The target is the tRNA threonylcarbamoyladenosine biosynthesis protein TsaE from Eubacteriales, possibly a single domain of it.

Target sequence: MRTHSPNETRELAKRLAKELRGGDVLLLWGDLGAGKSEFTRGLAQGLGVTATVTSPSFTILNVYDDGRIPLYHFDWYRLNSVEELYEMGMEEFLGGDGVAVVEWPSQCPEAIPETHLDIRLTPVDETTRDVTITPMGGFREISLEEEQ

Starting binder, a 79-residue minibinder and the first reference: MSKEEIIKLMAKLLEKEFIKPRKGEPVELKEVEHRLSGKGIVYFLFVFEVSLPDGRIVTIKQYVRVPFDEVLKEVEKKQ

The two are predicted to dock like this:
Amino acid sequence: MRTHSPNETRELAKRLAKELRGGDVLLLWGDLGAGKSEFTRGLAQGLGVTATVTSPSFTILNVYDDGRIPLYHFDWYRLNSVEELYEMGMEEFLGGDGVAVVEWPSQCPEAIPETHLDIRLTPVDETTRDVTITPMGGFREISLEEEQ
Amino acid sequence: MSKEEIIKLMAKLLEKEFIKPRKGEPVELKEVEHRLSGKGIVYFLFVFEVSLPDGRIVTIKQYVRVPFDEVLKEVEKKQ
């Protein structure tokens, strides 16, 4: 599917958020500037997260618990190994009671649950993105048909 | 300055970058924890409370990872 603005990318993510359940793990694939932050913001809005967050440099996990289900926003860009996640006790946020959204998942491939949703953002031009949503490892099919 | 003191200065620098309150949503830092690993990485946990206009209090946790070499650089730039 294709979005033509940051707002459309957020709206797509808000629709997806209606279908999410506790324990879901979403992987965000895409280069820097691909729209991962806009997508994550849309997911947070769709889950009813109301607090505005400005992350400091070096953040690897933000935990929000004021929405419909908890949101665990990971950014693994700065991690060197999966052992850092284990040392911090962070594996409990993957497949647990909330929705985990993981940016830069290739940094710790060993920590990725078999069952997850792949979300790939590919820039077409400055404002247009191709968005691919793929169930992996037996993840349920997700319908984003427009609500009437 | 000891490593502990340097790490505490870094925590104060990071706090300034954190959640900026929206109008009518004051933010309070409730806890800061840190740990220096044997591999020279400092891990921080910051716990904030955000007061919403409807009277709810929301807790936000932020986990931060900084190599100690980067801690030194950031602290030295501010000294």

Every structure and every verdict on binding here is computed from predicted complexes; none of it is measured.

## Design 1: Met10Phe

Met10 lies on the binder's first helix and has no lasting contact with the target. The mutation puts an aromatic ring in its place. Met10Phe is predicted to leave binding to the target about as it is, so the reference stays. Phe10 only grazes the target's Phe58. A contact this slight probably adds too little to register, even between two aromatic residues.

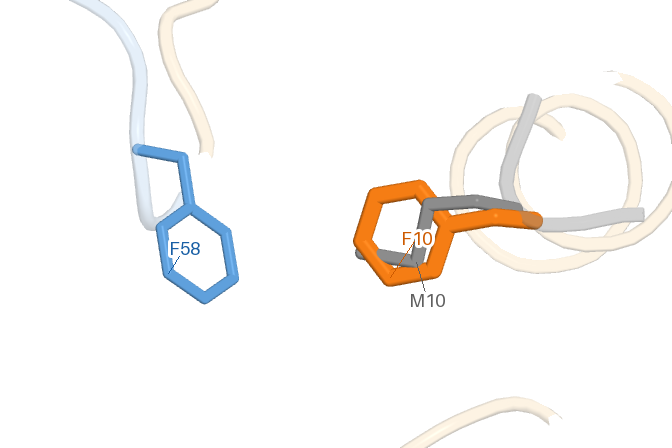
Close-up of Met10Phe, with the old side chain in gray, the new one in orange and the target's Phe58 in blue. Here and below, any dashes link polar atoms that lie close in one sampled model; a bond that most other predictions lack is treated as absent in the text.

## Design 2: Ser37Asn and Glu70Arg

Ser37, on the binder's first strand, has no lasting target contact. Glu70, on the second helix, rests against the target's Phe58. The predicted effect of the two mutations on binding is neutral, and the reference is unchanged. Asn37 gains a hydrogen bond to the target's Glu87. Arg70 keeps its place against Phe58 but comes close to the target's Arg78, which carries the same positive charge. The new bond and the repulsion may offset each other, though the pair cannot show this.

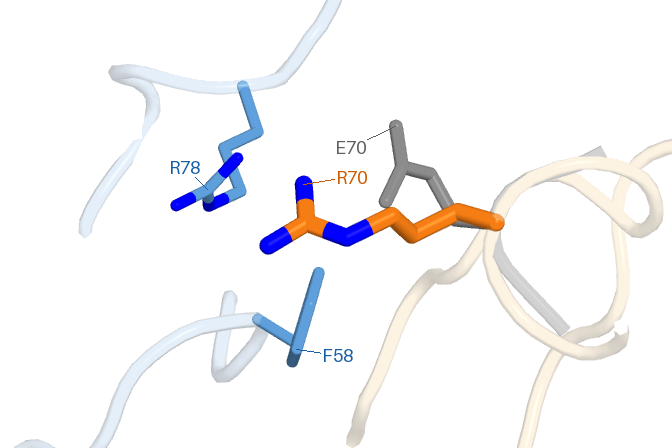
Close-up of Glu70Arg, with the target's Phe58 and Arg78.

## Design 3: Leu14Met and Arg65Trp

Leu14, on the first helix, just reaches the target's Phe58. Arg65, on the third strand, does much more. Its backbone bonds to the backbone of Phe58, while its side chain forms a salt bridge with the target's Glu84, hydrogen-bonds to the backbone of Arg78 and lies against Ile60. With both mutations, predicted binding to the target is reduced, so the reference stands.

Met14 has no lasting contact. Trp65 keeps the backbone bond and covers the target's Ile60, Leu79, Glu84 and Met88, but it has no charge to offer Glu84. The lost salt bridge is a likely cause, although Leu14Met may share in the result. A new hydrogen bond from the binder's Arg35 to the backbone of Glu87 does not make up for it.

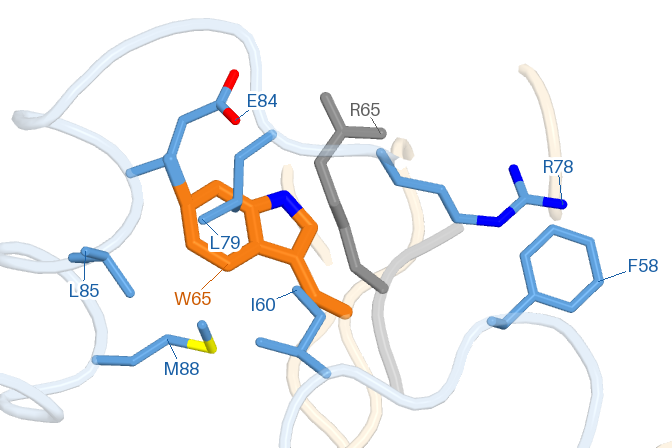
Close-up of Arg65Trp, with the target's Phe58, Ile60, Arg78, Leu79, Glu84, Leu85 and Met88.

## Design 4: Arg22His

Arg22 is on the binder's first helix. Its side chain hydrogen-bonds to the backbone of the target's Thr50 and to Thr52, and also lies against Thr52. Arg22His is predicted to leave the binder a stronger one, and this design becomes the reference.

His22 now touches the target's Arg41, Thr52, Val53 and Thr54. It hydrogen-bonds to Thr52 through both its backbone and its side chain. Nearby, the binder's Lys20 gains a backbone bond with Thr54, and Gln62 meets Thr59. A plausible reading is that the smaller side chain, still polar, suits this threonine-rich stretch better than a long arginine.

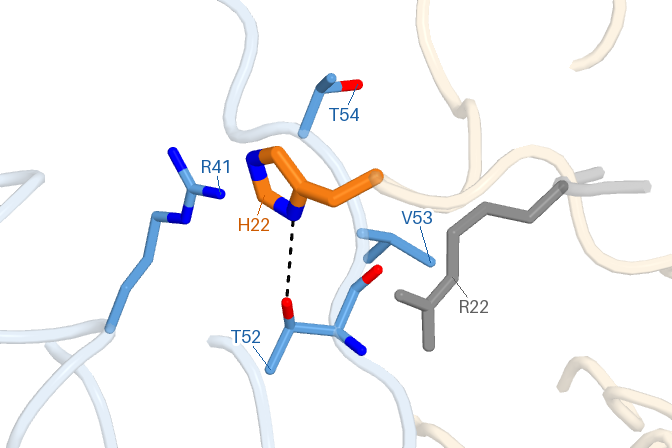
Close-up of Arg22His, the old binder laid onto the new pose, with the target's Arg41, Thr52, Val53 and Thr54.

## Design 5: Leu14Tyr and Glu25Trp

Leu14 still only brushes the target's Phe58. Glu25, in a binder loop, lies at the margin of the target's Thr50 and Ala51. Together the two mutations are predicted to weaken binding to the target, and the reference is kept.

Tyr14 finds no lasting contact, while Trp25 settles against Ala51. The binder's Pro67 and Glu70 gain contact with Phe58, but His22 loses its side-chain hydrogen bond to Thr52, and Leu52 comes away from Thr50. The bulk of Trp25 may disturb its polar surroundings; the design cannot separate that from any effect of Tyr14.

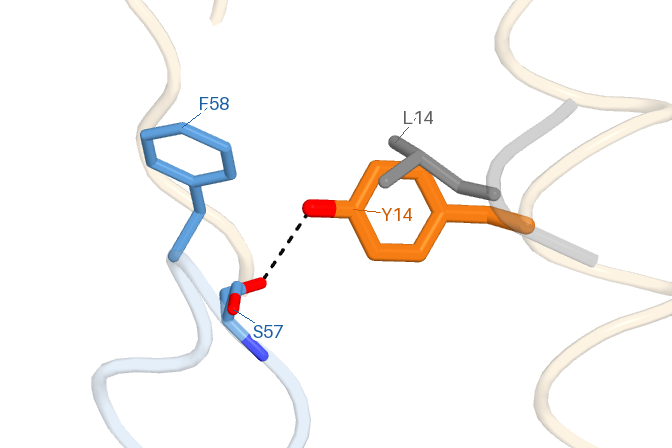
Close-up of Leu14Tyr, with the target's Ser57 and Phe58.

## Design 6: Ser51Glu

Ser51 is on the binder's second strand and has no lasting contact with the target. The predicted effect of Ser51Glu on binding is positive, and the design becomes the new reference.

Glu51 does not touch the target either. The changes are elsewhere: the binder's Met10 now meets Phe58, Pro21 meets Thr54, and the Glu25 side chain hydrogen-bonds to the backbone of Thr52. Against that, Phe18 gives up its backbone bond to Thr54 and its contact with Pro56, and Lys20 loses its backbone bond with Thr54. With gains and losses this mixed, the contacts do not explain the improvement.

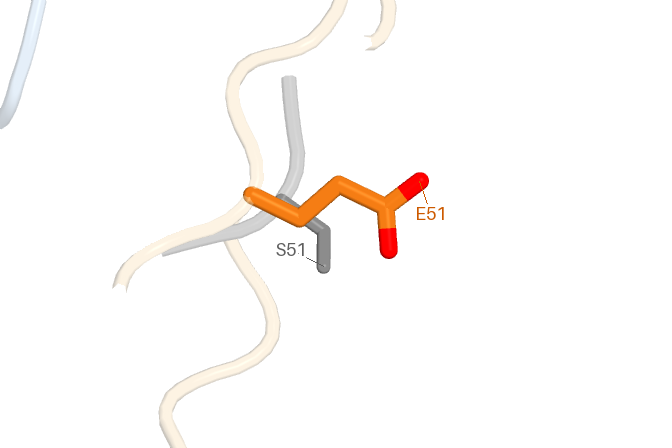
Close-up of Ser51Glu, where no target residue is close enough to be drawn.

## Design 7: Pro21Leu and Val58Glu

Pro21, on the first helix, touches the target's Thr54. Val58, on the third strand, lies against the target's Asp66. Following these mutations, predicted binding to the target is enhanced, and the design is carried forward as the reference.

Leu21 reaches both Thr54 and Pro56. The Glu58 side chain hydrogen-bonds to the backbones of Thr50 and Ala51 and to Thr50 itself, and it also touches Val49 and Asp66. Elsewhere, the binder's Tyr43 moves its hydrogen bond from the target's Glu84 to Glu87, Val50 meets Ala51, and Thr59 gains a backbone bond to Asp66. Lys61 loses its contact with Val63, and Arg65 its bond to the backbone of Arg78.

Glu58 probably helps by offering polar groups to a polar loop, despite the like charge of Asp66. Leu21 also gains contact, so the credit cannot be divided.

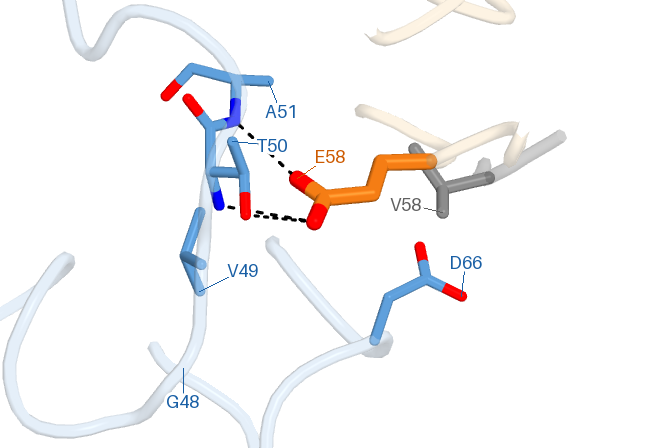
Close-up of Val58Glu, with the target's Gly48, Val49, Thr50, Ala51 and Asp66.

## Design 8: Leu52Phe and Ile60Trp

Leu52, on the second strand, covers the target's Thr50 and Ala51. Ile60, on the third, sits against Asn62 and Tyr64. The two mutations are predicted to leave a much weaker binder, and the reference holds.

Phe52 keeps its neighbors and adds Asp66. Trp60 touches Ala51 and Tyr64 but gives up Asn62. The binder's Val50 loses Ala51, Glu58 loses Val49, and Tyr43 switches its hydrogen bond back to Glu84. Two larger aromatic side chains are probably too bulky here. Contacts regained by Lys61 and Arg65 do not rescue the design, and which mutation does more harm is unknown.

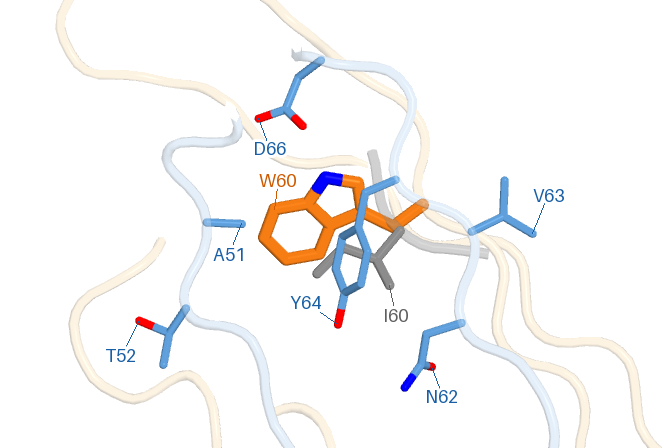
Close-up of Ile60Trp, with the target's Ala51, Thr52, Asn62, Val63, Tyr64 and Asp66.

## Design 9: Thr59Ile and Lys78Asn

Thr59, on the third strand, hydrogen-bonds to the target's Asp66 through its backbone. Lys78, on the second helix, has no lasting target contact. The mutations are predicted to leave binding to the target much as it was, so the reference remains. Ile59 keeps the backbone bond, and Asn78 still touches nothing. The binder's Arg65 recovers its bond to the backbone of Arg78, without visible benefit. Since position 59 works through its backbone, the side chain there may matter little.

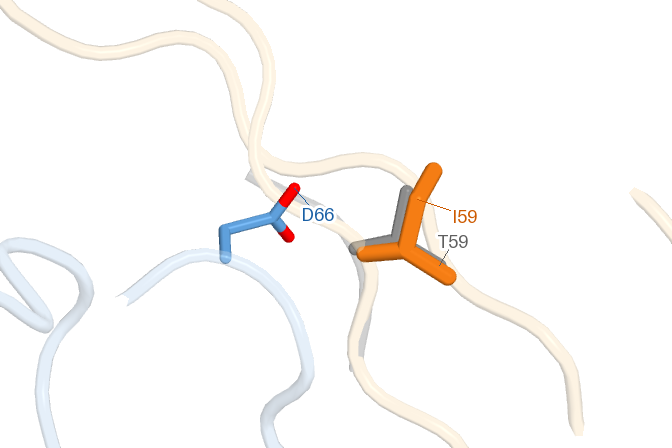
Close-up of Thr59Ile, with the target's Asp66.

## Design 10: Thr59Arg

The same binder position now receives a long, positively charged side chain; again, Thr59 contributes a backbone hydrogen bond to the target's Asp66. The predicted effect of Thr59Arg on binding is neutral, and the reference stays. Arg59 keeps the backbone bond, but its side chain forms no salt bridge with the acidic target residues nearby. An opposite charge in the neighborhood seems to bring little unless it forms a contact.

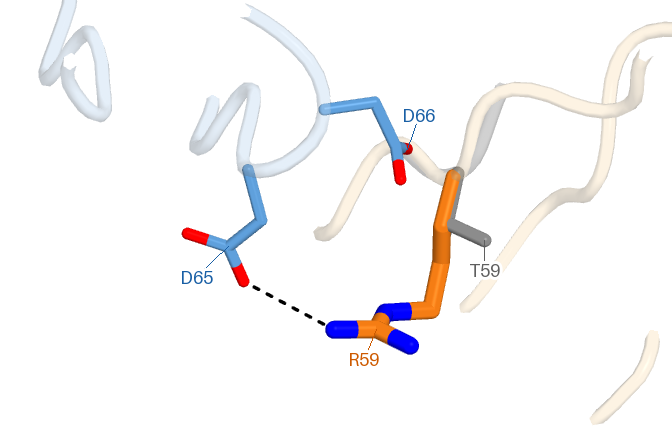
Close-up of Thr59Arg, with the target's Asp65 and Asp66.

## Design 11: Arg35His

Arg35, on the binder's first strand, has only a marginal contact with the target's Glu87. Following Arg35His, predicted binding to the target is essentially unaltered, and the reference is retained. His35 has no lasting contact at all. The arginine was probably contributing little, even with an acidic residue close by.

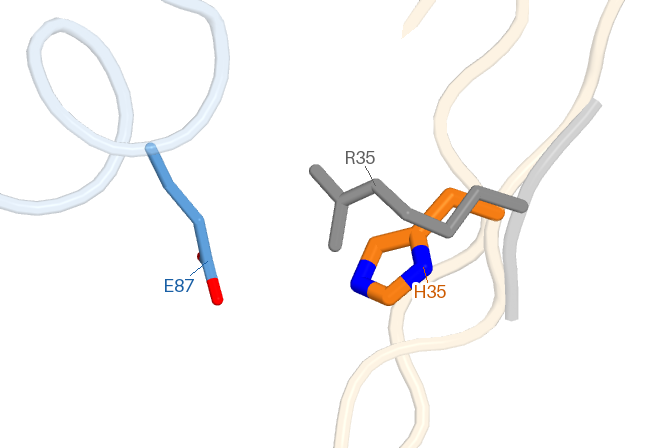
Close-up of Arg35His, with the target's Glu87.

## Design 12: Glu25Gln and Tyr63Phe

In the current reference, the Glu25 side chain hydrogen-bonds to Thr52 and to its backbone, and lies against Ala51 and Thr52. Tyr63, on the third strand, shares backbone bonds with the target's Ile60 and Leu61 and covers Leu61, Val63 and Met90. The two mutations are predicted to leave an equally good binder, so the reference is not replaced.

Gln25 keeps both hydrogen bonds, and Phe63 keeps its backbone bonds and its contact with Leu61 and Met90. Some small contacts around them come and go. The negative charge at 25 and the hydroxyl at 63 therefore look dispensable, unless one change is masking the other.

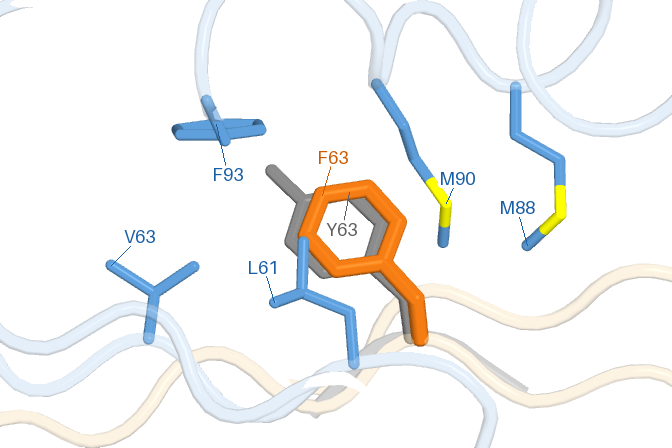
Close-up of Tyr63Phe, with the target's Leu61, Val63, Met88, Met90 and Phe93.

## Design 13: Arg35Tyr

Arg35 is again the residue replaced, with its marginal contact to the target's Glu87. Arg35Tyr is predicted neither to strengthen nor to weaken binding noticeably, and the reference stays. Tyr35 touches Glu87 as lightly as the arginine did. The binder's Tyr43 trades its hydrogen bond to Glu87 for one to Glu84, while Lys61 meets Val63 and Gln62 meets Pro56. Position 35 appears to sit at the edge, where side-chain chemistry counts for little.

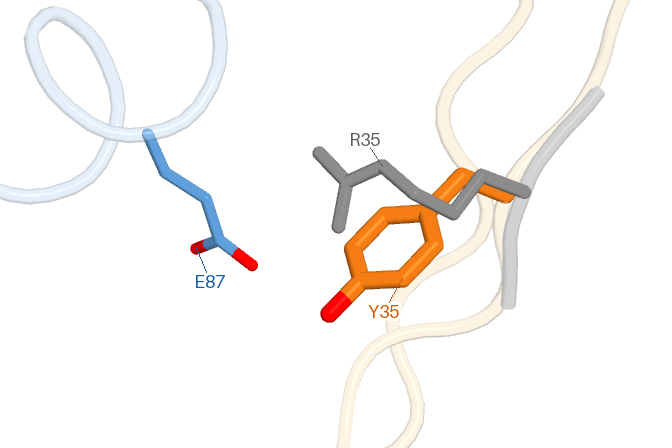
Close-up of Arg35Tyr, with the target's Glu87.

## Design 14: Phe18Tyr and Tyr63Lys

Phe18, on the first helix, has a slight contact with the target's Pro56. Tyr63 holds its backbone bonds to Ile60 and Leu61 and its place over Leu61, Val63 and Met90. The predicted effect of the pair on binding is strongly negative, and the reference is kept.

The model no longer places this binder reliably on the target, so its new contacts cannot be read. A likely reason is that Lys63 brings a charge to a greasy patch that an aromatic ring had covered. Phe18Tyr was not tested alone, so its share is open.

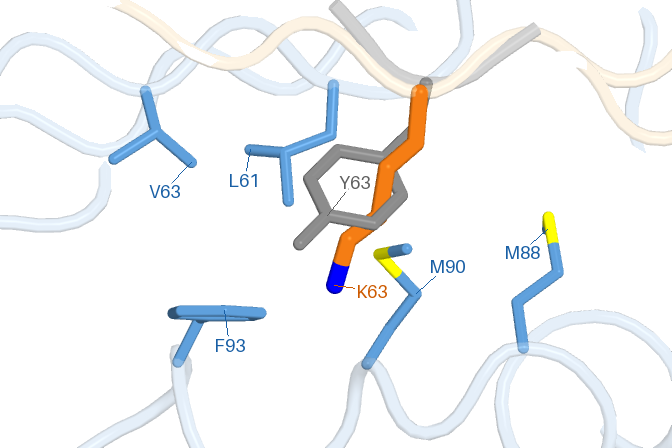
Close-up of Tyr63Lys, the variant laid onto the earlier design's pose, with the target's Leu61, Val63, Met88, Met90 and Phe93.

## Design 15: Lys61Leu

Lys61, on the third strand, pairs with the target's Val63 backbone to backbone. Following Lys61Leu, predicted binding to the target is about the same, and the reference stands. Leu61 keeps that pairing and adds side-chain contact with Val63. The binder's Gln62 also meets Pro56, and Arg65 bonds to the backbone of Arg78. The main tie here is through the backbone, which may be why swapping a charged side chain for a greasy one changes so little.

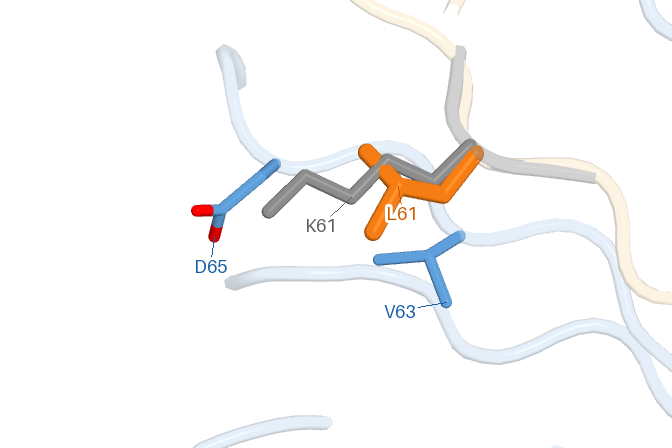
Close-up of Lys61Leu, with the target's Val63 and Asp65.

## Design 16: Leu14Ile

Leu14 has light contact with the target's Ser57 and Phe58. Leu14Ile is predicted to leave the binder as good as before, no better, and the reference is not replaced. Ile14 makes no lasting contact. The two side chains are alike in size and greasiness, and the contact given up was slight.

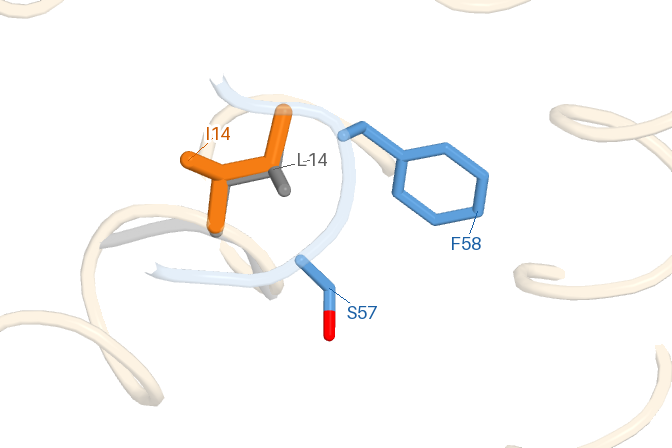
Close-up of Leu14Ile, with the target's Ser57 and Phe58.

## The best design

The best design overall is Design 7, which carries Pro21Leu, Arg22His, Ser51Glu and Val58Glu. It is predicted to bind far better than the starting binder, through an interface modelled with confidence.

Final binder sequence: MSKEEIIKLMAKLLEKEFIKLHKGEPVELKEVEHRLSGKGIVYFLFVFEVELPDGRIETIKQYVRVPFDEVLKEVEKKQ

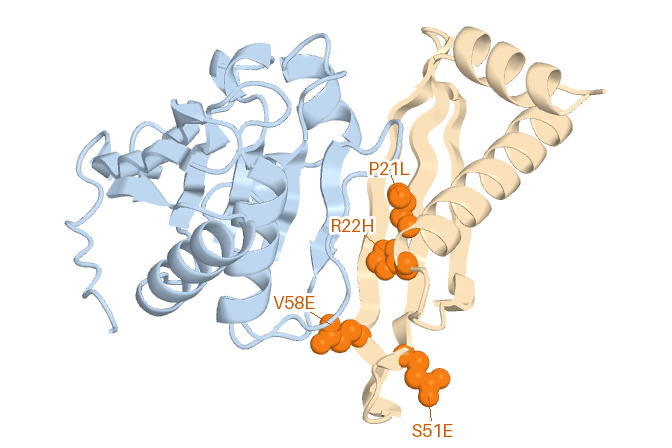
The whole final complex, with the target in pale blue, the binder in pale orange and the side chains that differ from the start as orange spheres.

## What this target wants from a binder

The predictions favor a binder whose third strand pairs with the target's strand around Phe58 to Val63, while its first helix and nearby loops meet the stretch from Thr50 to Pro56.

On the third strand, position 63 wants a flat, greasy aromatic: tyrosine serves, phenylalanine appears to, and lysine came with a collapse in a paired design. Position 65 favors arginine, which can pair with the target's Glu84; tryptophan there came with a loss, also in a pair. Position 58 favors glutamate, whose side chain bonds to Thr50 and Ala51, though its gain arrived together with Pro21Leu.

Against the threonine-rich stretch, histidine at 22 is the clearest single gain. Position 25 suits a polar side chain, glutamate or probably glutamine, rather than tryptophan. Positions 52 and 60 are best left as leucine and isoleucine, since enlarging both is predicted to be costly.

Positions 10, 35, 59 and 61 tolerate varied side chains, so they offer little to gain from the changes tried. Position 14 accepts isoleucine, while its methionine and tyrosine variants appeared only in weaker pairs. Glutamate at 51 is worth keeping, even though the contacts do not show why.